The starting design is a helical minibinder of 66 residues, set against the bacterial S23 ribosomal protein.

The target: MNKFTFFDLRVYQESKALVKEVYKLLKKFPKFEVYALGDQLRRAVISVPSNIAEGSGRFSIKEKIHFIEIAYGSLAELLCQLDIAYDLDYITKEEFENEQERINVIGKQLSGLRSSFEKQLQPANR

The starting binder: SEHRRLYREASNTFQDYAALGDDYFSPEDVEELKASLRAVADAGGPFDELAELFLEIVEEMQAEAQ

A model of the two together, with the target as the first chain:
């Protein structure tokens, strides 16, 4: 077992799987997008698990929430960029819908994790 | 922290390699990137599994370039 419990989190494992899926899709993009939409997609998708890991390495609950919020924002950026990729015919409708479903699942998991931490900040659960 | 700084540096270099490929990264540059990712993975910090994932992707890219 690794010593960081977030490695067992479904959201973290799902976000790593999302990175691999987006990198597979990027192989089909035109070369002129490498430094444009492709670069934005790589940055957004890597940011999701990176920020989950960042928050897990913090002791403060407020800091953990902050990094979950950053991860959620990156997930929203990624969905927007994939929607653009679909509109430009770089990915199929099926490919977009598959990634949208993954992103929706991860988004719900991040929201749930954020809510759990928010409850820990309340001094008395009144 | 040192682990976070090392990860950010390695991740940024990884993203540059993913974008630019062998046109801009010599074989020595790629081996240096792999060494930096391995150092992150071996440190036992919160980024070790991400560093391992990036190593897998680099190795896949090298295999495809053959």
């Amino acid at each position: 077992m690794n010593k960081f419990t977030f490695f067992d989190l479904r959201v973290y494992q799902e976000s790593k799987a999302l990175v691999k899926e987006v990198y597979k899709l990027l192989k089909k993009f035109p070369k002129f997008e490498v430094y444009a939409l492709g670069d934005q997609l790589r940055r957004a998708v890597i940011s999701v698990p990176s920020n989950i890991a960042e928050g897990s390495g913090r002791f403060s609950i407020k800091e953990k929430i902050h990094f979950i919020e950053i991860a959620y924002g990156s997930l929203a950026e990624l969905l927007c960029q994939l929607d653009i990729a679909y509109d430009l015919d770089y990915i199929t409708k099926e490919e977009f819908e598959n990634e949208q479903e993954r992103i929706n699942v991860i988004g719900k998991q991040l929201s749930g994790l954020r809510s759990s931490f928010e409850k820990q900040l309340q001094p008395a659960n009144r | 922290s040192e682990h976070r700084r090392l990860y950010r540096e390695a991740s940024n270099t990884f993203q540059d390699y993913a974008a630019l490929g062998d046109d801009y990264f010599s074989p020595e540059d790629v081996e240096e990137l792999k060494a930096s990712l391995r150092a992150v993975a071996d440190a036992g910090g919160p980024f070790d599994e991400l560093a391992e994932l990036f190593l897998e992707i680099v190795e896949e890219m090298q295999a495809e370039a053959q």

Binder helices 1 and 3 lie against a largely helical face of the target. From helix 1, F14 packs on the target's Y23 and I46. From helix 3, F47, L50, L53, F54 and I57 form a hydrophobic strip, while E49, E56 and E64 pair with target lysines. The structures are models, and every effect on binding comes from computation rather than experiment.

We begin with A18→S/A19→G/E49→Q. Binder A18 packs on target Y23, and A19 grazes target V34 and R42. E49 forms a salt bridge with the target's K16, hydrogen bonds to N2 and Q13, and packs on F7 and Y12.

This mutant ranks higher than the start. S18 adds a hydrogen bond to target Y23, and G19 keeps the same faint contacts. Q49 loses N2 and F7 but still meets Y12 and Q13, and trades the K16 salt bridge for a hydrogen bond. The new hydroxyl and amide may suit these polar partners, though we cannot apportion the credit. All three mutations carry forward.

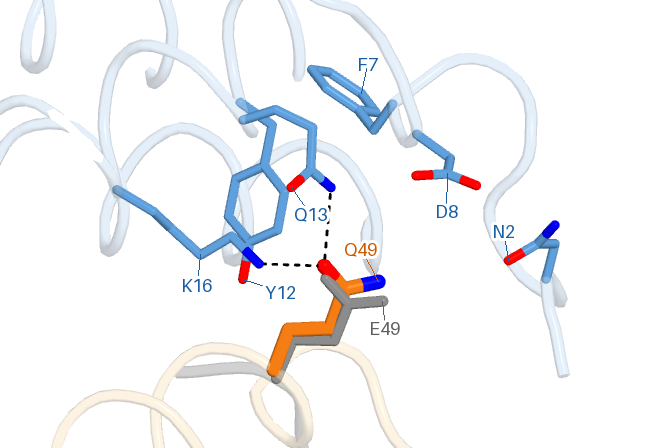
E49→Q near target Y12, Q13 and K16, with the old side chain gray, the new one orange and target residues blue. Throughout, dashed lines are the polar contacts of just the one model drawn; only those that persist from model to model count as bonds in the text.

Next is L53→H/E56→K. Binder L53 packs on target K16, V19 and K20, and E56 makes a salt bridge with that same K20.

The mutant ranks far lower than the best design so far, and the model cannot place it reliably. Plausibly, histidine is too polar for a patch of valine and lysine carbon chains, while K56 turns attraction to K20 into repulsion.

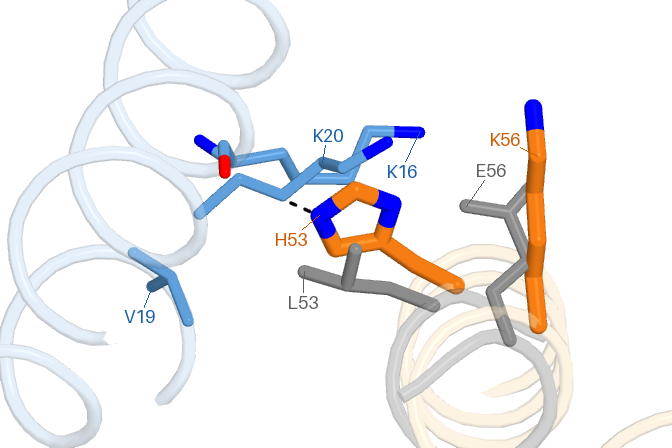
L53→H/E56→K with target K16, V19 and K20.

F14→N/L53→I changes that same leucine together with the phenylalanine resting on target Y23 and I46.

It ranks far lower, with no dependable pose. Asparagine cannot replace a broad aromatic surface, and isoleucine branches closer to the backbone than leucine. Either could disturb the packing.

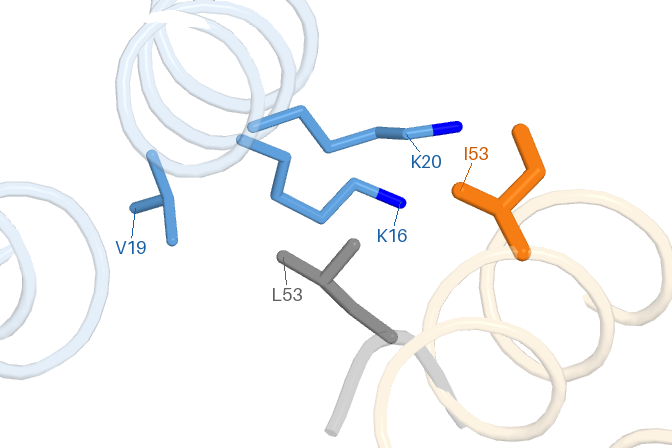
L53→I by target K16, V19 and K20, with the mutant laid onto the earlier design's pose.

In F47→M/L50→I, the old phenylalanine packs on target A53 and E54, and the old leucine on target Y12, K16 and P49.

The result ranks far lower. M47 keeps both partners, while I50 retains Y12 and P49 but touches S50 in place of K16. Both replacements are hydrophobic, which suggests that shape matters here as well.

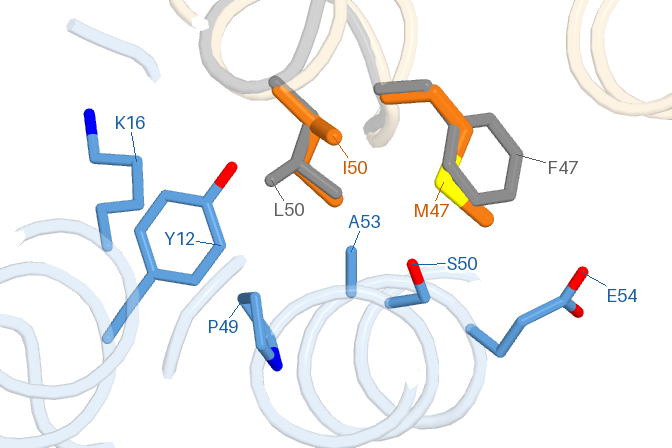
F47→M/L50→I among target Y12, K16, P49, S50, A53 and E54.

Now consider L20→V/L50→S/I57→A. Binder L20 rests on target Y35, L50 on Y12, K16 and P49, and I57 on Y23.

This combination ranks far lower, and its position on the target is uncertain. Every side chain shrinks, so the likely cost is lost hydrophobic packing at separate sites.

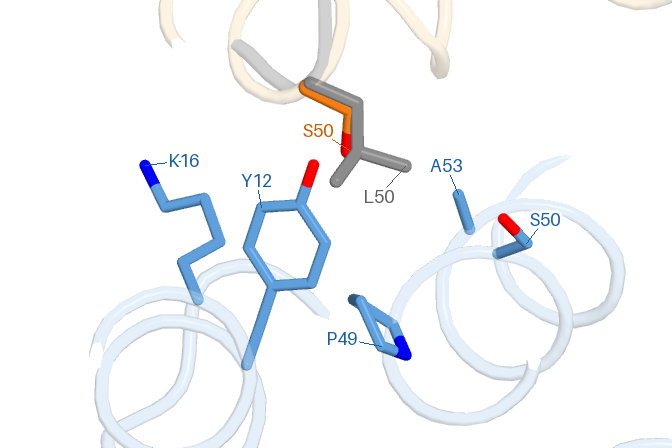
L50→S near target Y12, K16 and P49, with the mutant overlaid on the earlier design's pose.

With Y7→H/P46→A/F54→Y, we alter a hydrogen bond donor to target S50, a loop proline on target F4, and a phenylalanine on target I46.

The mutant ranks far lower. H7 only brushes S50, A46 packs on F4 and A53, and Y54 stays on I46. Elsewhere, binder L50 gains contact with target S50, but binder F14 loses I46. The missing hydrogen bond, a looser loop or a hydroxyl crowding the hydrophobic center could each contribute.

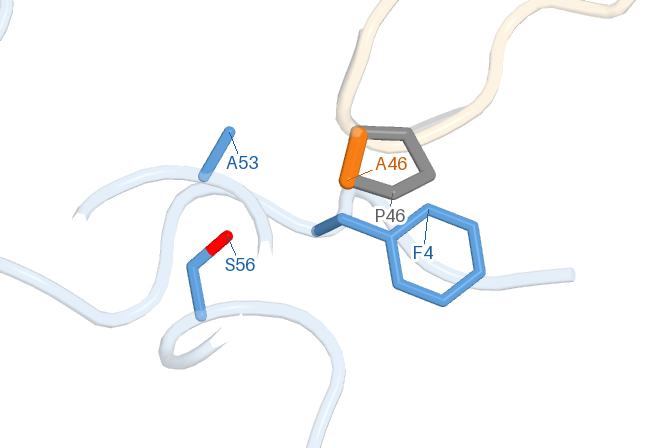
P46→A beside target F4, A53 and S56.

Then comes Q15→Y/L50→N. Binder Q15 packs on target I46, and L50 sits against Y12, K16 and P49.

Far lower is where this one ranks, without a trustworthy pose. Asparagine probably cannot satisfy its polar groups in the leucine's site, and the bulky tyrosine may add strain.

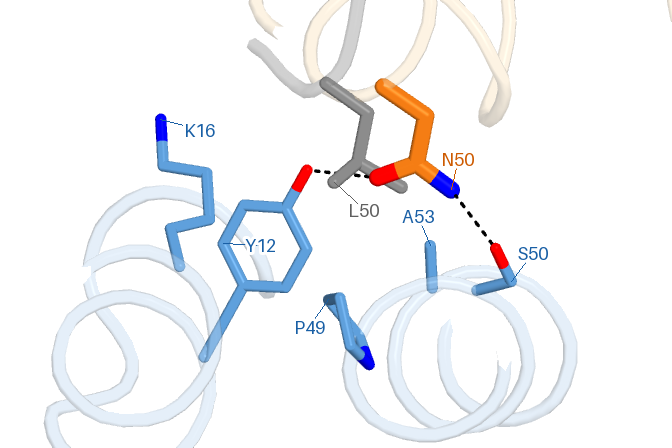
L50→N with target Y12, K16 and P49.

S18→L/P46→Y replaces the serine hydrogen bonded to target Y23 and the proline on target F4.

It ranks far lower, and no convincing complex emerges. Leucine cannot make the serine's hydrogen bond, and both new side chains may be too large for their sites.

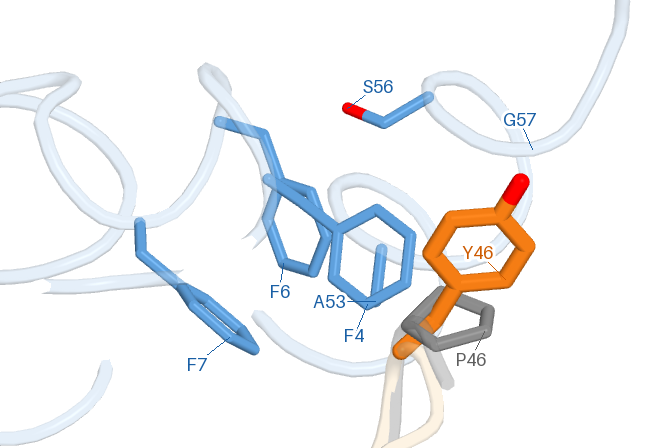
P46→Y near target F4, F6 and F7.

In L6→Q/D23→E, the binder residues lie in helix 1 and the loop after it, and neither touches the target consistently.

This mutant ranks higher. Q6 remains out of contact, while E23 just reaches target K31. Glutamate's extra carbon may bring its charge nearer the lysine, although so light a contact is thin evidence, and Q6 could act through the binder's own fold. We keep both mutations.

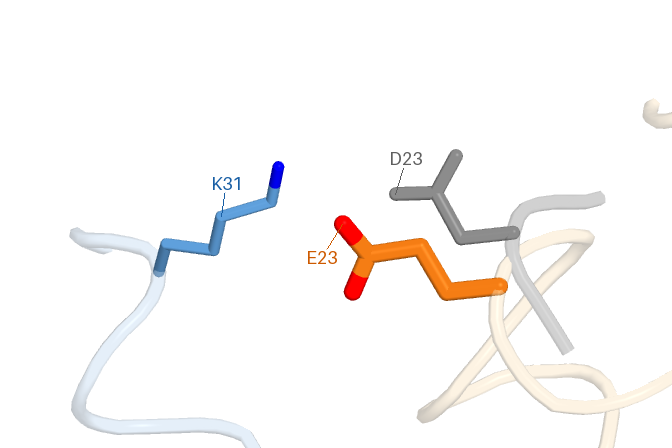
D23→E and target K31.

Take G19→N/D48→N/L53→I. Binder G19 grazes target V34 and R42, D48 now only skims target K3 and F7, and L53 packs on K16, V19 and K20.

Against the best design so far, it ranks far lower and has no reliable placement. L53→I is shared with an earlier low-ranking mutant, which makes it a suspect, but asparagine might also crowd position 19.

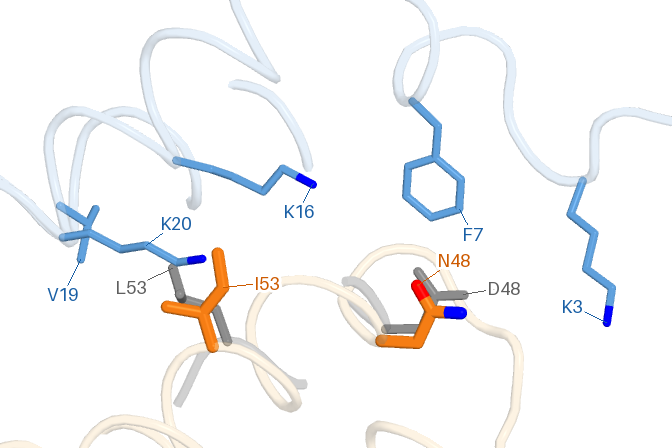
L53→I and D48→N with target K3, F7, K16, V19 and K20.

R8→Y/D48→S changes an arginine with no lasting target contact and the aspartate that skims target K3 and F7.

The pair ranks higher. Y8 packs on target E54 and hydrogen bonds to it, while S48 makes no stable contact. Binder Y7 loses some packing on target S50. Tyrosine, offering both a ring and a hydroxyl to the glutamate, is the likelier source of the gain, though it is not tested alone. Both mutations stay.

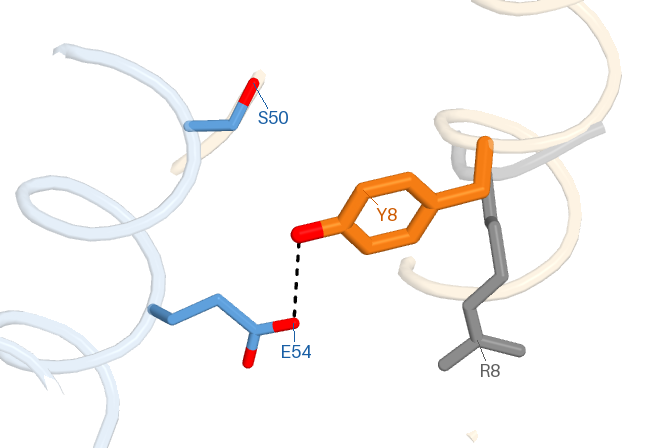
R8→Y near target S50 and E54.

Next, Y7→T/F47→K/E64→Q. Binder Y7 hydrogen bonds to target S50, F47 packs on A53 and E54, and E64 forms a salt bridge with K27.

This ranks far lower, with the binding pose unresolved. Threonine is probably too short to reach S50, lysine lacks the flat ring, and glutamine gives up the charge. A possible attraction between binder K47 and target E54 does not appear to compensate.

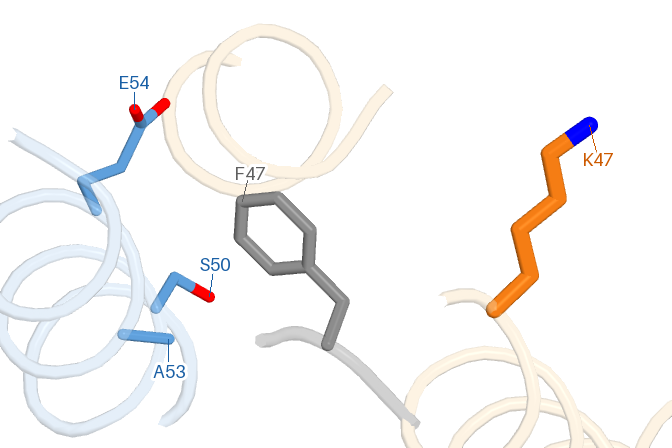
F47→K by target S50, A53 and E54, with the mutant superimposed on the earlier design's pose.

N12→D/E28→A alters binder residues in helices 1 and 2, neither in regular contact with the target.

The ranking is about the same. The replacements also stay clear of the target, which probably explains it, and we keep neither.

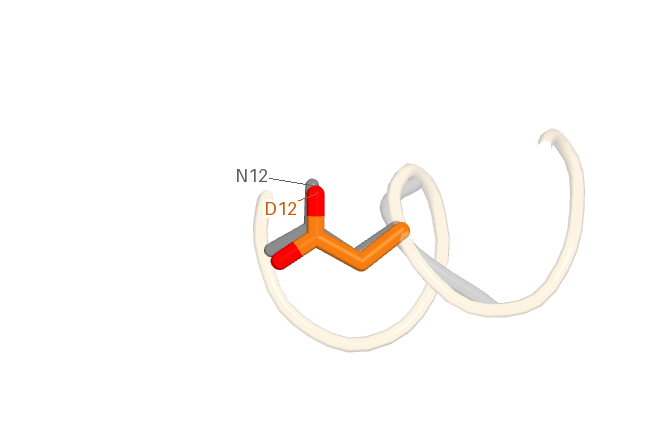
N12→D, with no target residue close enough to draw.

N12→D/Y24→V pairs that same mutation with one at a loop tyrosine that brushes target Y35.

It ranks about level with the best design so far and is not adopted. D12 grazes target R43, and V24 loses Y35. Both contacts seem too marginal to matter.

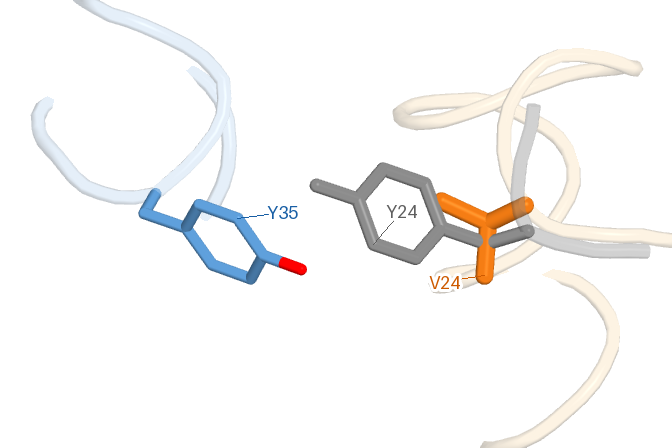
Y24→V beside target Y35.

In Y24→V/M61→L, the tyrosine's light touch on target Y35 is in play again, along with a helix 3 methionine that has no firm target contact.

The rank hardly moves. Neither replacement engages the target, again suggesting that the tyrosine contributes little. These mutations are left behind.

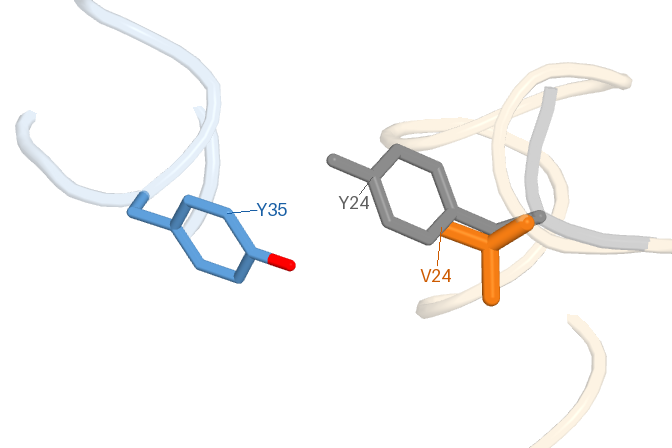
Y24→V and target Y35 in the mutant that also carries M61→L.

N12→D/E28→A/E32→R changes three binder residues that make no sustained contact with the target.

It ranks much the same and is not kept. D12 brushes target R43, and binder Q15 now packs on that arginine, while A28 and R32 stay off the interface. Even a charge reversal seems tolerated on this part of helix 2.

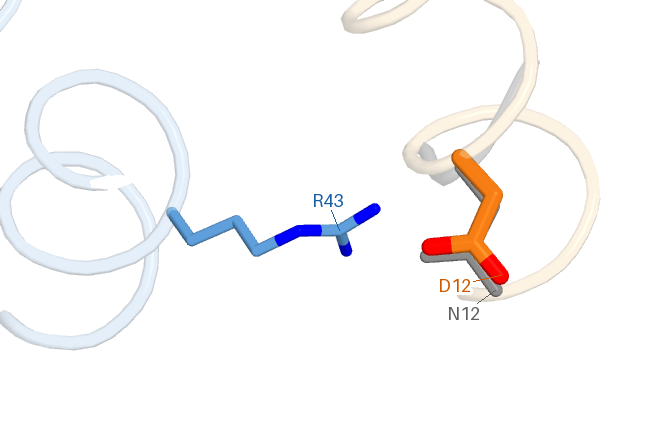
N12→D near target R43.

The best design overall carries L6→Q/R8→Y/A18→S/A19→G/D23→E/D48→S/E49→Q. It ranks far higher than the start, and its interface is predicted with confidence. In this model, binder E23 forms a salt bridge with target K31, and Q15 makes a hydrogen bond to target R42 involving the backbone.

The final binder: SEHRRQYYEASNTFQDYSGLGDEYFSPEDVEELKASLRAVADAGGPFSQLAELFLEIVEEMQAEAQ

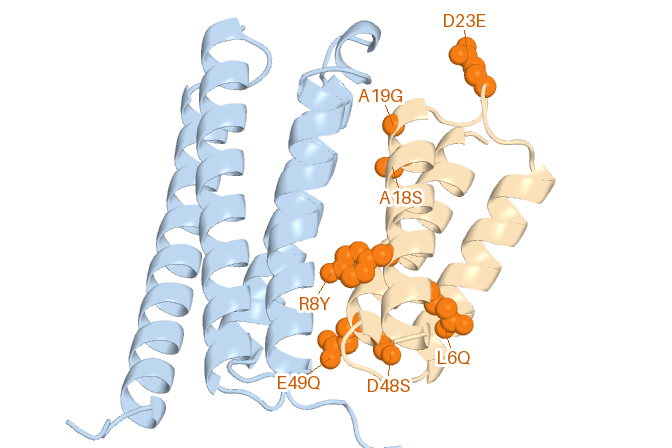
The final complex, with the target pale blue, the binder pale orange and side chains that differ from the start shown as orange spheres.

So what does this target want? The predictions favor keeping the hydrophobic center: binder F14, F54 and I57 over target Y23 and I46, F47 on A53 and E54, L50 on Y12, K16 and P49, and L53 on K16, V19 and K20. Every mutant that alters binder L50 or L53 ranks far lower, even with isoleucine, although other mutations always come along.

Around that center, the predictions favor polar groups that reach a partner: binder tyrosines at 7 and 8 for target S50 and E54, a small serine at 18 for Y23, glutamine at 49 for Q13 and K16, and glutamates at 23, 56 and 64 for K31, K20 and K27. They also favor keeping binder P46 on target F4, while binder positions 12, 24, 28, 32 and 61 look tolerant of the changes tried. The things to avoid, on this computed evidence, are smaller, more polar or differently branched residues in the center, extra bulk at binder 18 and 46, and positive charge facing the target's lysines.